# Antibody substitutions at a helix and loop surface of UDP-glycosyltransferase 86A2

A tryptophan, set among other aromatic side chains on a helix, marked the site studied on UDP-glycosyltransferase 86A2 from Lamiales. Beside it ran a loop mixing acidic and hydrophobic residues. The binder was an antibody Fv. All structures and effects on binding were computed, and none was measured.

Target sequence: MAEPQSKLHAIIFPLPYQGHINPSVCLALKIASKGIKVTYVVLDYVHRKLSKARRGGPSNDDLFVEAQKSGLDISCSTIDDGFPLEFDRDLNFAIYWNFLFRDFPARVDEFVGKMMGSDPGSAHFLVVDSSYVWPTAVAEKYKLVHVCFSTQAASPFCLAYHVELLREKGHLACKGMCTLN

Starting design: VH: QVQLQESGPGLVKPSETLSLTCTVSGGSIRKHAWSWIRQPPGKGLEWIGYIIYDFFTNYNPSLKSRVTISVDTAKNQFSLNLNSVTAADTAVYYCARVTGGVSLSSGEVDDSYVWGQGTPVTVSS VL: DIVMTQSPLSLPVTPGEPASMSCRSSQSLLAFLGFNFFDWYLQKPGQSPQLLIYLASNRASGVSDRFSGSGSGTNFTLKISRVEAEDVGVYYCMQEYNSLITFGPGTKVDIK

The predicted pose of the binder on its target:
């Protein structure tokens, strides 16, 4: 039997702030529209806020249910930050910022390890907000390509082009950053 | 507008436990980290610790072995217990919200930092 | 443990003239994306401390524009463009980097 070509799998980690979330959702949808499997990974409290803003469901619905119905291979997964739901992460900015940049990477590491173990047939790569500095260590540990995106400048179209180049070359690393508007 | 008021005995005997309570008015205790801070006579401010209601406490390492901070969410209060007090624990004790806030939706900084008026505590036999 | 030092510890001032004081931390307070987890407080005689400057350079609500904060990393400065009588008190710097809060020893500002 001919060996099937590995399916590309983008694992996307947005920064959990409002000006970064919406552009990253748009990017996730654009990547999925190119036939790439997408796992959009968000903190549980962010998922609950996004689901509440949508008409029609409690916080347990997949953020991408409508995209799934249209045939896109995209899903939302969550990581629990361990803080109580009622804790105001905005008003306790210093405490939560320390979590995001010091403690969250260990949870990302665990998530990526489990994801790769459950889907060993896919060619996984990371798509991360340019504000994070920890993705390099995770990418090196798991021998993954990582692509950074910035929400401040270029459109998600530029990043989707670089992801297609990865598909064509098999493992050509994209070192440039595309930014979203 | 959030207001904080300390309460408890003003005199505590050496080797006993200092117990203070802070009542939070005009806001929910569940949404924030809440601190105890003290100021010995003629000296500077010393942070004792904070609590994120029934979830997490963080203490000044120099006091950690003697300090317990707890919350009563039904009464909207948080409390300080400082064990085995000595004369060195004589101070004005403040409850406060001193961690900074930044609104992610507007970018505005939350200036609701707030201190109680302070309650003097003397440790004396 | 982050140690905060302040200079000078005592600052006599003349009303109408500028004043300046500094605070230094034993390690950088600069977080990713450019936030310094550093605040200035004023404790007037007989009062609780009040916030003046948060995140190194932002004035708290109701604080006169005579006050300005600057600096980053390990060195921070508070300036008063024209000292007034109500500015008397002890000025404390505070850090909240690593979620362990430390105050400086204070700069006592007095008229003359």
């Amino acid at each position: 039997m001919a060996e099937p070509q590995s399916k590309l799998h983008a694992i996307i980690f947005p920064l959990p702030y409002q000006g970064h979330i919406n552009p990253s959702v748009c990017l996730a949808l654009k990547i999925a529209s190119k036939g790439i499997k997408v796992t959009y990974v968000v903190l549980d409290y962010v998922h609950r806020k996004l689901s509440k803003a949508r008409r029609g469901g409690p916080s347990n619905d997949d953020l991408f249910v409508e995209a799934q119905k249209s045939g896109l291979d995209i899903s939302c997964s969550t990581i629990d930050d361990g803080f109580p739901l009622e804790f105001d992460r905005d008003l306790n900015f210093a405490i939560y910022w320390n979590f995001l940049f010091r403690d969250f990477p260990a949870r990302v590491d665990e998530f990526v390890g489990k994801m790769m173990g459950s889907d060993p047939g896919s060619a996984h790569f990371l798509v991360v907000d340019s504000s994070y500095v920890w993705p390099t260590a995770v990418a090196e540990k798991y021998k993954l390509v990582h692509v950074c995106f910035s929400t401040q400048a270029a459109s998600p179209f530029c990043l989707a082009y670089h992801v297609e180049l990865l598909r064509e070359k098999g493992h050509l690393a994209c070192k440039g950053m595309c930014t979203l508007n | 507008q959030v207001q904080l008021q300390e309460s408890g005995p003003g005199l505590v005997k050496p080797s006993e436990t200092l117990s203070l309570t802070c009542t939070v008015s005009g806001g929910s205790i569940r949404k924030h980290a809440w601190s105890w801070i003290r100021q010995p006579p003629g000296k500077g401010l010393e942070w004792i610790g904070y609590i994120i209601y029934d979830f997490f406490t963080n203490y000044n390492p120099s006091l950690k072995s003697r300090v317990t901070i707890s919350v009563d969410t039904a009464k909207n209060q948080f409390s300080l217990n400082l064990n085995s007090v000595t004369a060195a624990d004589t101070a004005v004790y403040y409850c406060a919200r001193v961690t900074g806030g930044v609104s992610l939706s507007s970018g505005e900084v939350d200036d609701s930092y707030v201190w109680g008026q302070g309650t003097p505590v003397t440790v004396s036999s | 443990d982050i140690v905060m030092t302040q200079s000078p510890l005592s600052l006599p001032v003349t009303p109408g003239e500028p004043a300046s004081m500094s605070c230094r931390s034993s390690q950088s307070l600069l977080a990713f994306l450019g936030f310094n987890f550093f605040d200035w407080y004023l404790q007037k005689p007989g009062q609780s401390p009040q916030l003046l400057i948060y995140l190194a350079s932002n004035r708290a609500s109701g604080v006169s524009d005579r006050f300005s904060g600057s600096g980053s990393g390990t060195n921070f400065t508070l300036k008063i463009s024209r000292v007034e009588a109500e500015d008397v008190g002890v000025y404390y710097c505070m850090q909240e980097y690593n979620s362990l809060i430390t105050f400086g020893p204070g700069t006592k500002v007095d008229i003359k």

Heavy- and light-chain residues carry the prefixes H: and L:, target residues carry none, and numbering is sequential along each chain. At the start, CDR-H1 and CDR-H2 mainly faced the loop from Phe83 to Asn92, while the light chain covered the helix around Trp97.

## 1. H:Y50H

H:Y50H ranked lower than the starting design and was dropped. In CDR-H2, H:Tyr50 had rested against Ile95 of the helix. The variant could not be placed reliably on the target, but the smaller, more polar histidine was plausibly a poorer partner for isoleucine.

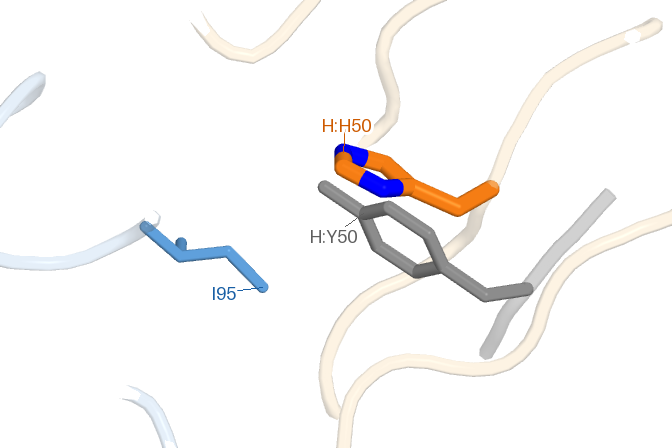
H:Y50H beside Ile95, with the old side chain in gray, the new one in orange and the target in blue. The close-ups each come from a single predicted structure, whose polar contacts are dashed; the text follows the consensus of the predictions, so the two can differ.

## 2. H:T99A

H:T99A was predicted to bind more tightly and became the best design so far. H:Thr99 in CDR-H3 had only grazed Asn92 and Ile95, and alanine made no consistent contact. The contacts did not explain the gain, although removing a branched side chain may have helped the loop settle.

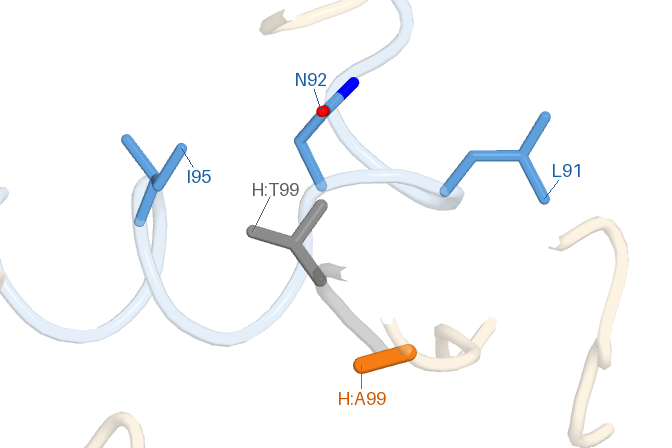
H:T99A with Leu91, Asn92 and Ile95.

## 3. H:F55V

Predicted affinity was about the same with H:F55V, which was not kept. H:Phe55 in CDR-H2 had covered Gly82, Phe83 and Pro84, whereas valine reached only Pro84. H:Ile52 traded Pro84 for Ile95, H:Val102 lost its packing with Phe93, and L:Leu33 lost Trp97. The large ring appeared dispensable.

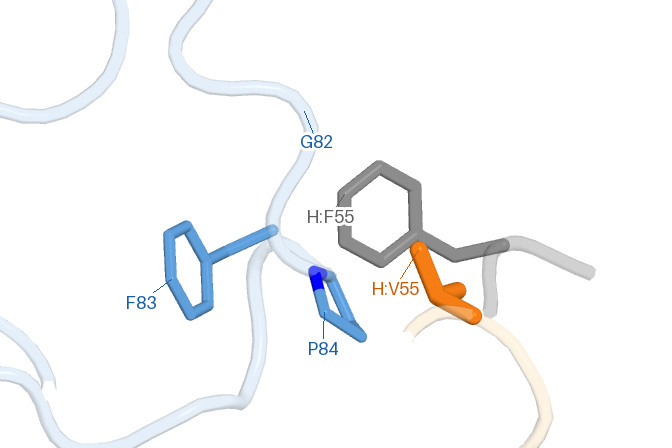
H:F55V with Gly82, Phe83 and Pro84.

## 4. L:E96N

L:E96N gave a poorer predicted binder and was discarded. L:Glu96 in CDR-L3 had lain against Ala94. Asparagine is shorter and uncharged, so either reach or charge may have mattered, but the modelled complex was too uncertain to tell.

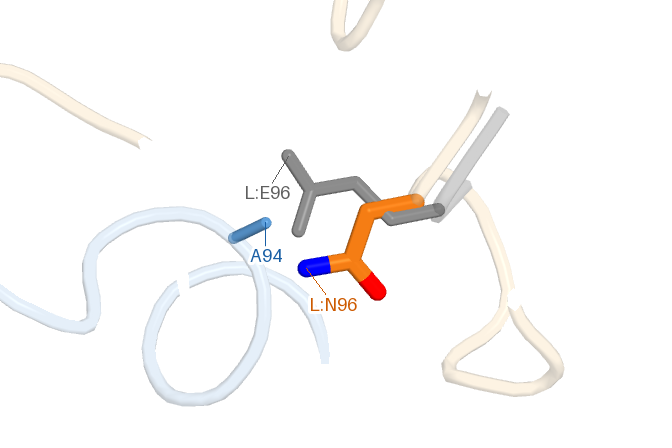
L:E96N beside Ala94.

## 5. H:V102I + L:F32Y

H:V102I + L:F32Y underperformed in silico, and neither substitution was retained. H:Val102 in CDR-H3 had contacted Phe93 and hydrogen-bonded backbone to backbone with Asp90. L:Phe32 in CDR-L1 had nestled against Phe101 and Val133. No dependable placement emerged; extra bulk at either position, or a hydroxyl among nonpolar neighbours, could have been responsible.

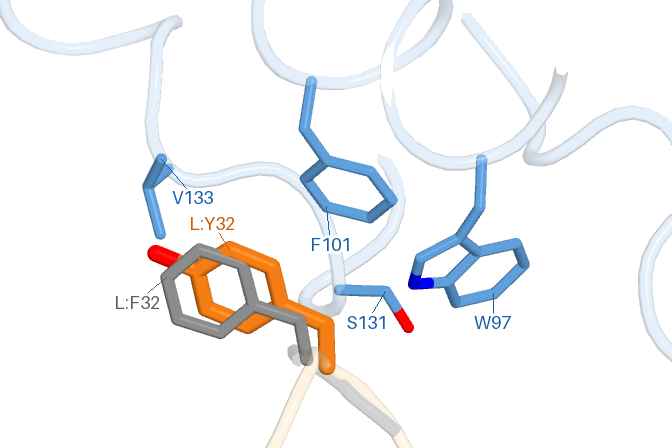
L:F32Y with Trp97, Phe101, Ser131 and Val133.

## 6. H:R30Y + H:L104A

Predicted affinity was far lower for H:R30Y + H:L104A, which was rejected. H:Arg30 in CDR-H1 had formed a salt bridge with Glu86. H:Leu104 in CDR-H3 had sat among Tyr17, Phe93 and Tyr96, with a backbone hydrogen bond to Asp90. The new contacts could not be established, but losing the positive charge, the hydrophobic bulk or both was a likely cause.

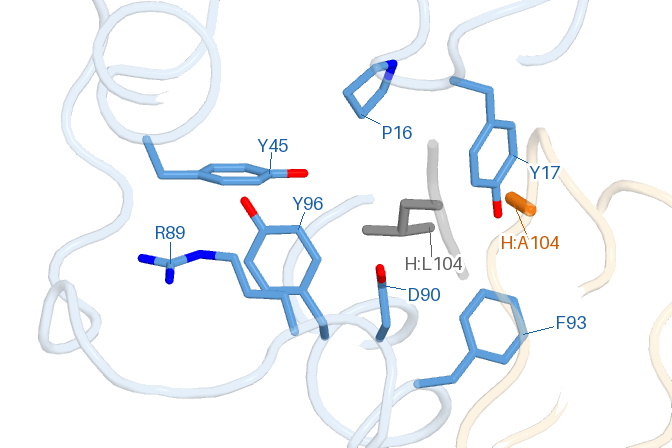
H:L104A, laid onto the earlier design's pose, with target residues including Tyr17, Asp90, Phe93 and Tyr96.

## 7. H:Y53F + L:S99Q

H:Y53F + L:S99Q was predicted to bind more weakly and was set aside. H:Tyr53 in CDR-H2 had leaned on Pro84, and L:Ser99 in CDR-L3 had just reached Asn98. Phenylalanine kept the ring but lacked the hydroxyl, while glutamine needed more room than serine. Without a trustworthy model of the complex, the cause remained unclear.

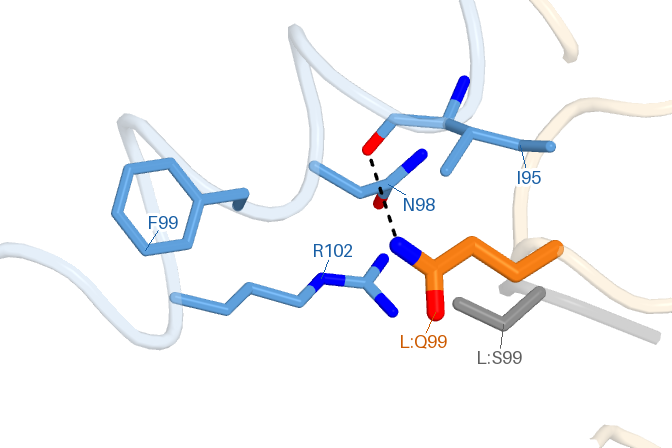
L:S99Q with Ile95, Asn98, Phe99 and Arg102.

## 8. H:Y50N + H:S105F + L:F37H

H:Y50N + H:S105F + L:F37H ranked far lower and was dropped. H:Tyr50 had covered Ile95, L:Phe37 in CDR-L1 had met Phe93, Ala94 and Trp97, and H:Ser105 in CDR-H3 had brushed Gln18 and Asp90. The variant's placement was uncertain. Smaller, more polar replacements for two rings probably suited the hydrophobic helix poorly, consistent with trial 1, though the added phenylalanine may also have contributed.

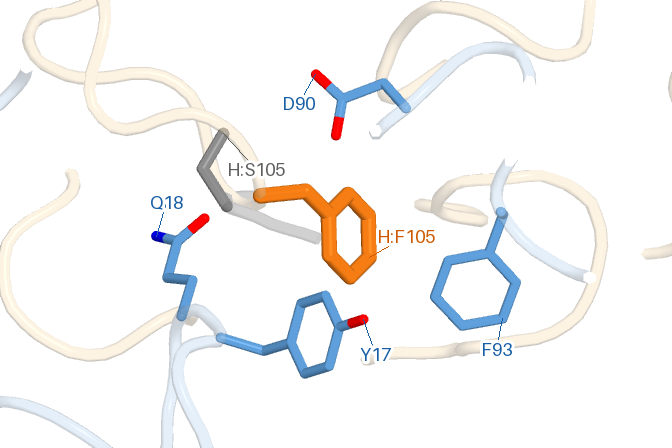
H:S105F with Tyr17, Gln18, Asp90 and Phe93.

## 9. H:R30S + H:S103N + H:S112G

H:R30S + H:S103N + H:S112G was a much poorer predicted binder and was not kept. H:Arg30 had paired with Glu86; in CDR-H3, H:Ser103 had hydrogen-bonded to Asp90 and H:Ser112 had skimmed Leu91. No reliable complex was obtained. This second large drop involving H:Arg30 suggested that its length or charge mattered, although neither trial isolated it.

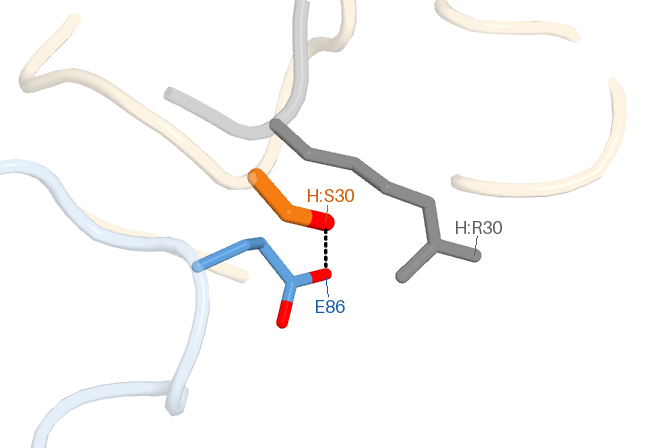
H:R30S beside Glu86.

## 10. H:R30K + H:F55V + H:D110S

H:R30K + H:F55V + H:D110S outperformed the best design so far in silico, and all three were carried forward. Lysine still lay against Glu86, though without the salt bridge. H:Val55 kept only a faint touch on Gly82, and H:Ser110 in CDR-H3 largely gave up aspartate's packing with Leu91. Elsewhere, H:Lys31 gained contact with Glu86, H:Phe56 met Gly82, and H:His32 hydrogen-bonded to Asn92.

Keeping a positive charge while removing a negative one may have suited the acidic loop. H:F55V alone had been neutral, but no single substitution could be credited.

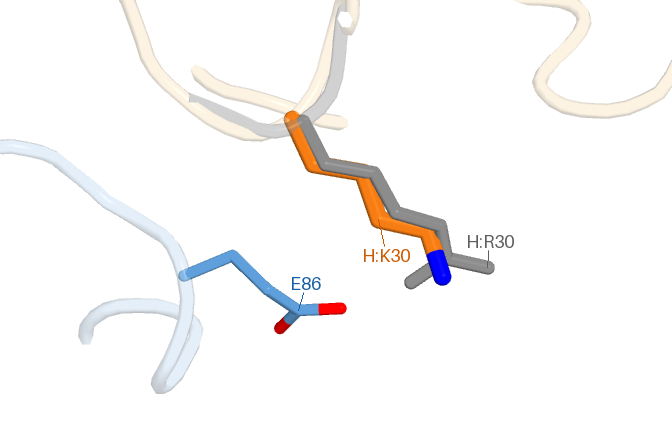
H:R30K beside Glu86, with the old binder laid onto the new pose.

## 11. H:S105P + L:Y97W

H:S105P + L:Y97W ranked about level and was not adopted. Where serine had grazed Gln18, proline fitted against Gln18 and Ile21 and made a backbone hydrogen bond with Gln18. L:Trp97 in CDR-L3 preserved tyrosine's backbone hydrogen bond to Asn98. H:Leu104 gained contacts with Pro16 and Lys49 but lost its bond to Gln18, while H:Gly100 lost its bond to Phe93 and H:Phe56 left Gly82. Gains and losses apparently cancelled.

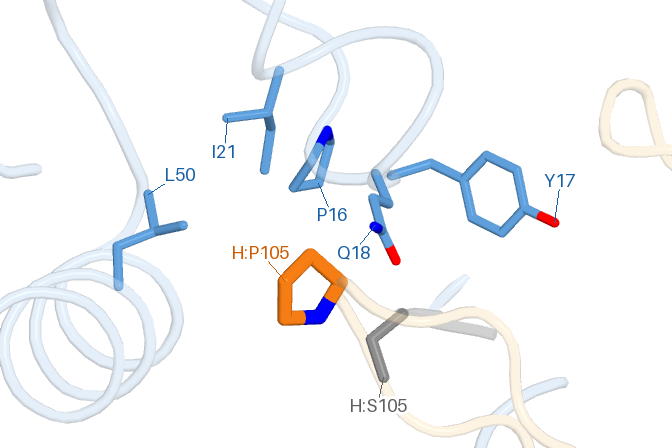
H:S105P with Pro16, Tyr17, Gln18, Ile21 and Leu50.

## 12. H:A33N + H:V55H

With H:A33N + H:V55H, predicted affinity was lower, and the pair was discarded. H:Asn33 in CDR-H1 kept alanine's backbone hydrogen bond to Asn92, added a side-chain bond to it and reached Ile95. H:His55, like valine, scarcely met Gly82. However, H:Lys31 lost its contact with Glu86, and the hydrogen bonds from H:His32 to Asn92 and H:Gly100 to Phe93 disappeared. The local gains may have come at their neighbours' expense.

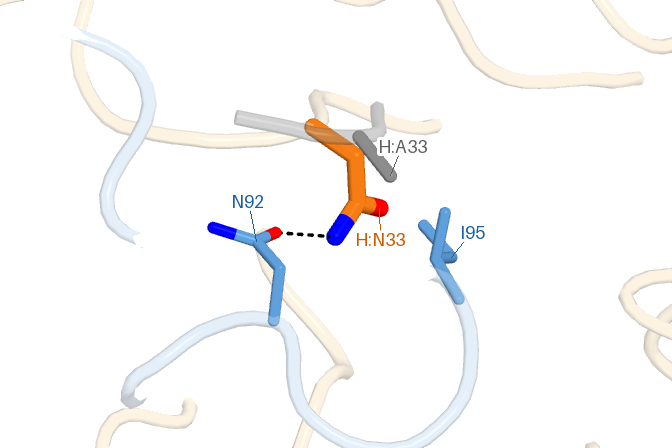
H:A33N with Asn92 and Ile95.

## 13. H:D111E + L:F32I

H:D111E + L:F32I was predicted to bind far more tightly and became the best design so far. In CDR-H3, H:Glu111 lightly touched Leu91, where aspartate had made no lasting contact. L:Phe32 had contacted Leu15, Trp97, Phe101 and Ser131; isoleucine kept the last two and formed a backbone hydrogen bond to Trp97. H:Lys31 and H:Gly100 lost hydrogen bonds to Asn92 and Phe93, respectively, and H:Leu104 lost Tyr17.

The smaller hydrophobic side chain may have let CDR-L1 approach Trp97 more favourably. Still, neither substitution was tested alone, and the contacts did not account for the size of the gain.

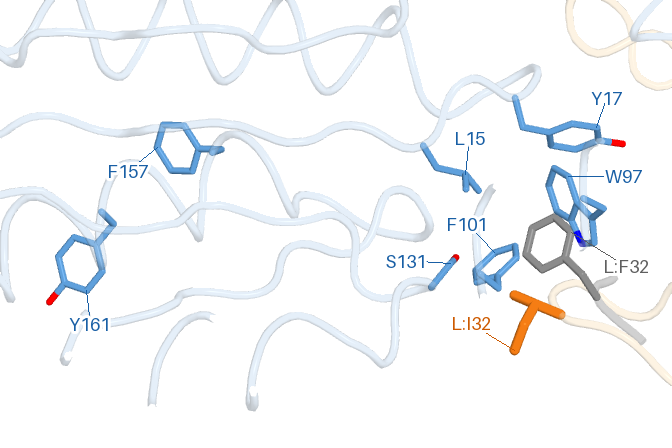
L:F32I with target residues including Leu15, Trp97, Phe101 and Ser131.

## 14. H:S103D + H:S105D + L:I101Y

H:S103D + H:S105D + L:I101Y underperformed in silico and was rejected. Both serines had made only glancing contacts. H:Asp105 packed against Gln18 and hydrogen-bonded to the backbones of Gln18 and Gly19, but H:Asp103 placed a negative charge near Asp90. L:Tyr101 in CDR-L3 brushed Ile95, where isoleucine had no stable contact. Among other shifts, H:Leu104 regained Tyr17 but lost its bond to Gln18, and H:Ile52 lost Ile95. Repulsion from Asp90 plausibly outweighed the new bonds.

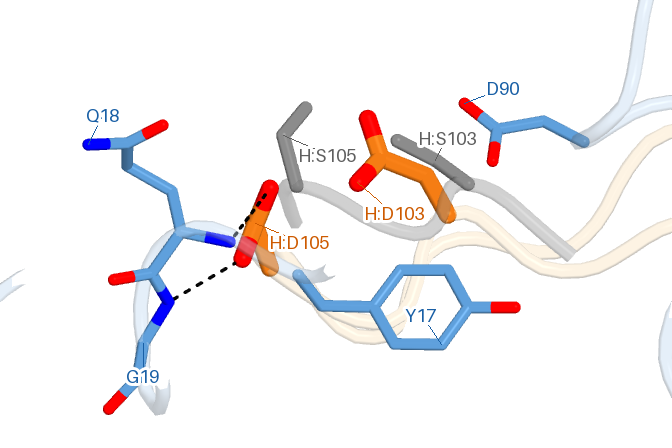
H:S103D and H:S105D with Tyr17, Gln18, Gly19 and Asp90, with the old binder laid onto the new pose.

## 15. L:N98D

L:N98D left predicted affinity essentially unchanged and was not retained. L:Asn98 in CDR-L3 had lightly touched the target's Asn98 and Arg102. Aspartate only grazed Arg102, while H:Lys31 regained its backbone hydrogen bond to Asn92. The opposite charges formed no salt bridge, which may explain the lack of benefit.

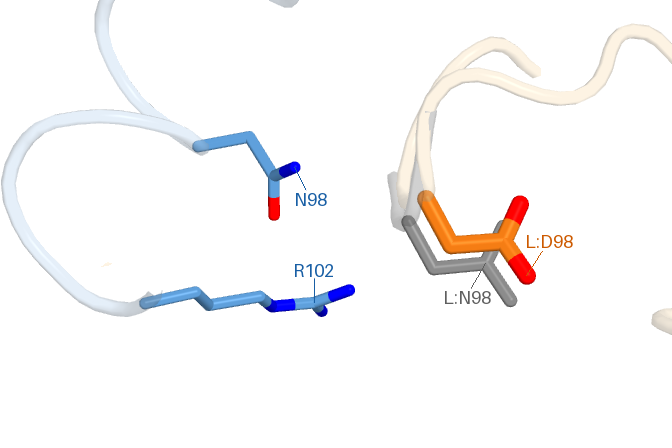
L:N98D with the target's Asn98 and Arg102.

## Final design and interface preferences

The best design overall came from trial 13 and carried H:R30K + H:F55V + H:T99A + H:D110S + H:D111E + L:F32I. It ranked far higher than the start, and its interface was predicted with moderate confidence.

Final design: VH: QVQLQESGPGLVKPSETLSLTCTVSGGSIKKHAWSWIRQPPGKGLEWIGYIIYDVFTNYNPSLKSRVTISVDTAKNQFSLNLNSVTAADTAVYYCARVAGGVSLSSGEVSESYVWGQGTPVTVSS VL: DIVMTQSPLSLPVTPGEPASMSCRSSQSLLAILGFNFFDWYLQKPGQSPQLLIYLASNRASGVSDRFSGSGSGTNFTLKISRVEAEDVGVYYCMQEYNSLITFGPGTKVDIK

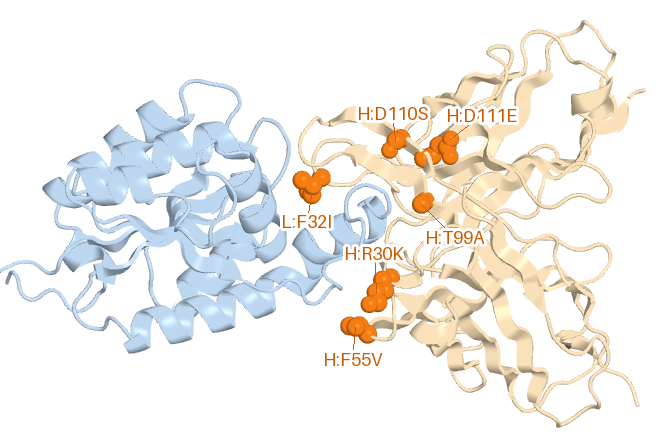
The final complex, with the target in pale blue, the binder in pale orange and side chains that differ from the start as orange spheres.

On the helix, the predictions favoured hydrophobic cover: aromatic H:Tyr50 on Ile95, L:Phe35 and L:Phe37 on Phe93 and Trp97, and aliphatic H:Val102, H:Leu104 and L:Ile32 against the target's rings. Beside Ala94, L:Glu96 was preferred to asparagine. On the loop, they favoured a long, positive side chain at H:30 beside Glu86, with hydrogen bonds from CDR-H1 to Asp88 and Asn92 and from CDR-H3 to Asp90. Alanine was preferred to threonine at H:99, and H:55 needed no ring.

The predictions argued against smaller polar residues at H:50 and L:37, a shortened side chain at H:104, a neutral one at H:30 and an acid at H:103. Except at H:50, these cautions rested on combined substitutions. Added hydrogen bonds did not reliably raise predicted affinity, and the favoured binder combined close hydrophobic packing on the helix with charges compatible with the acidic loop.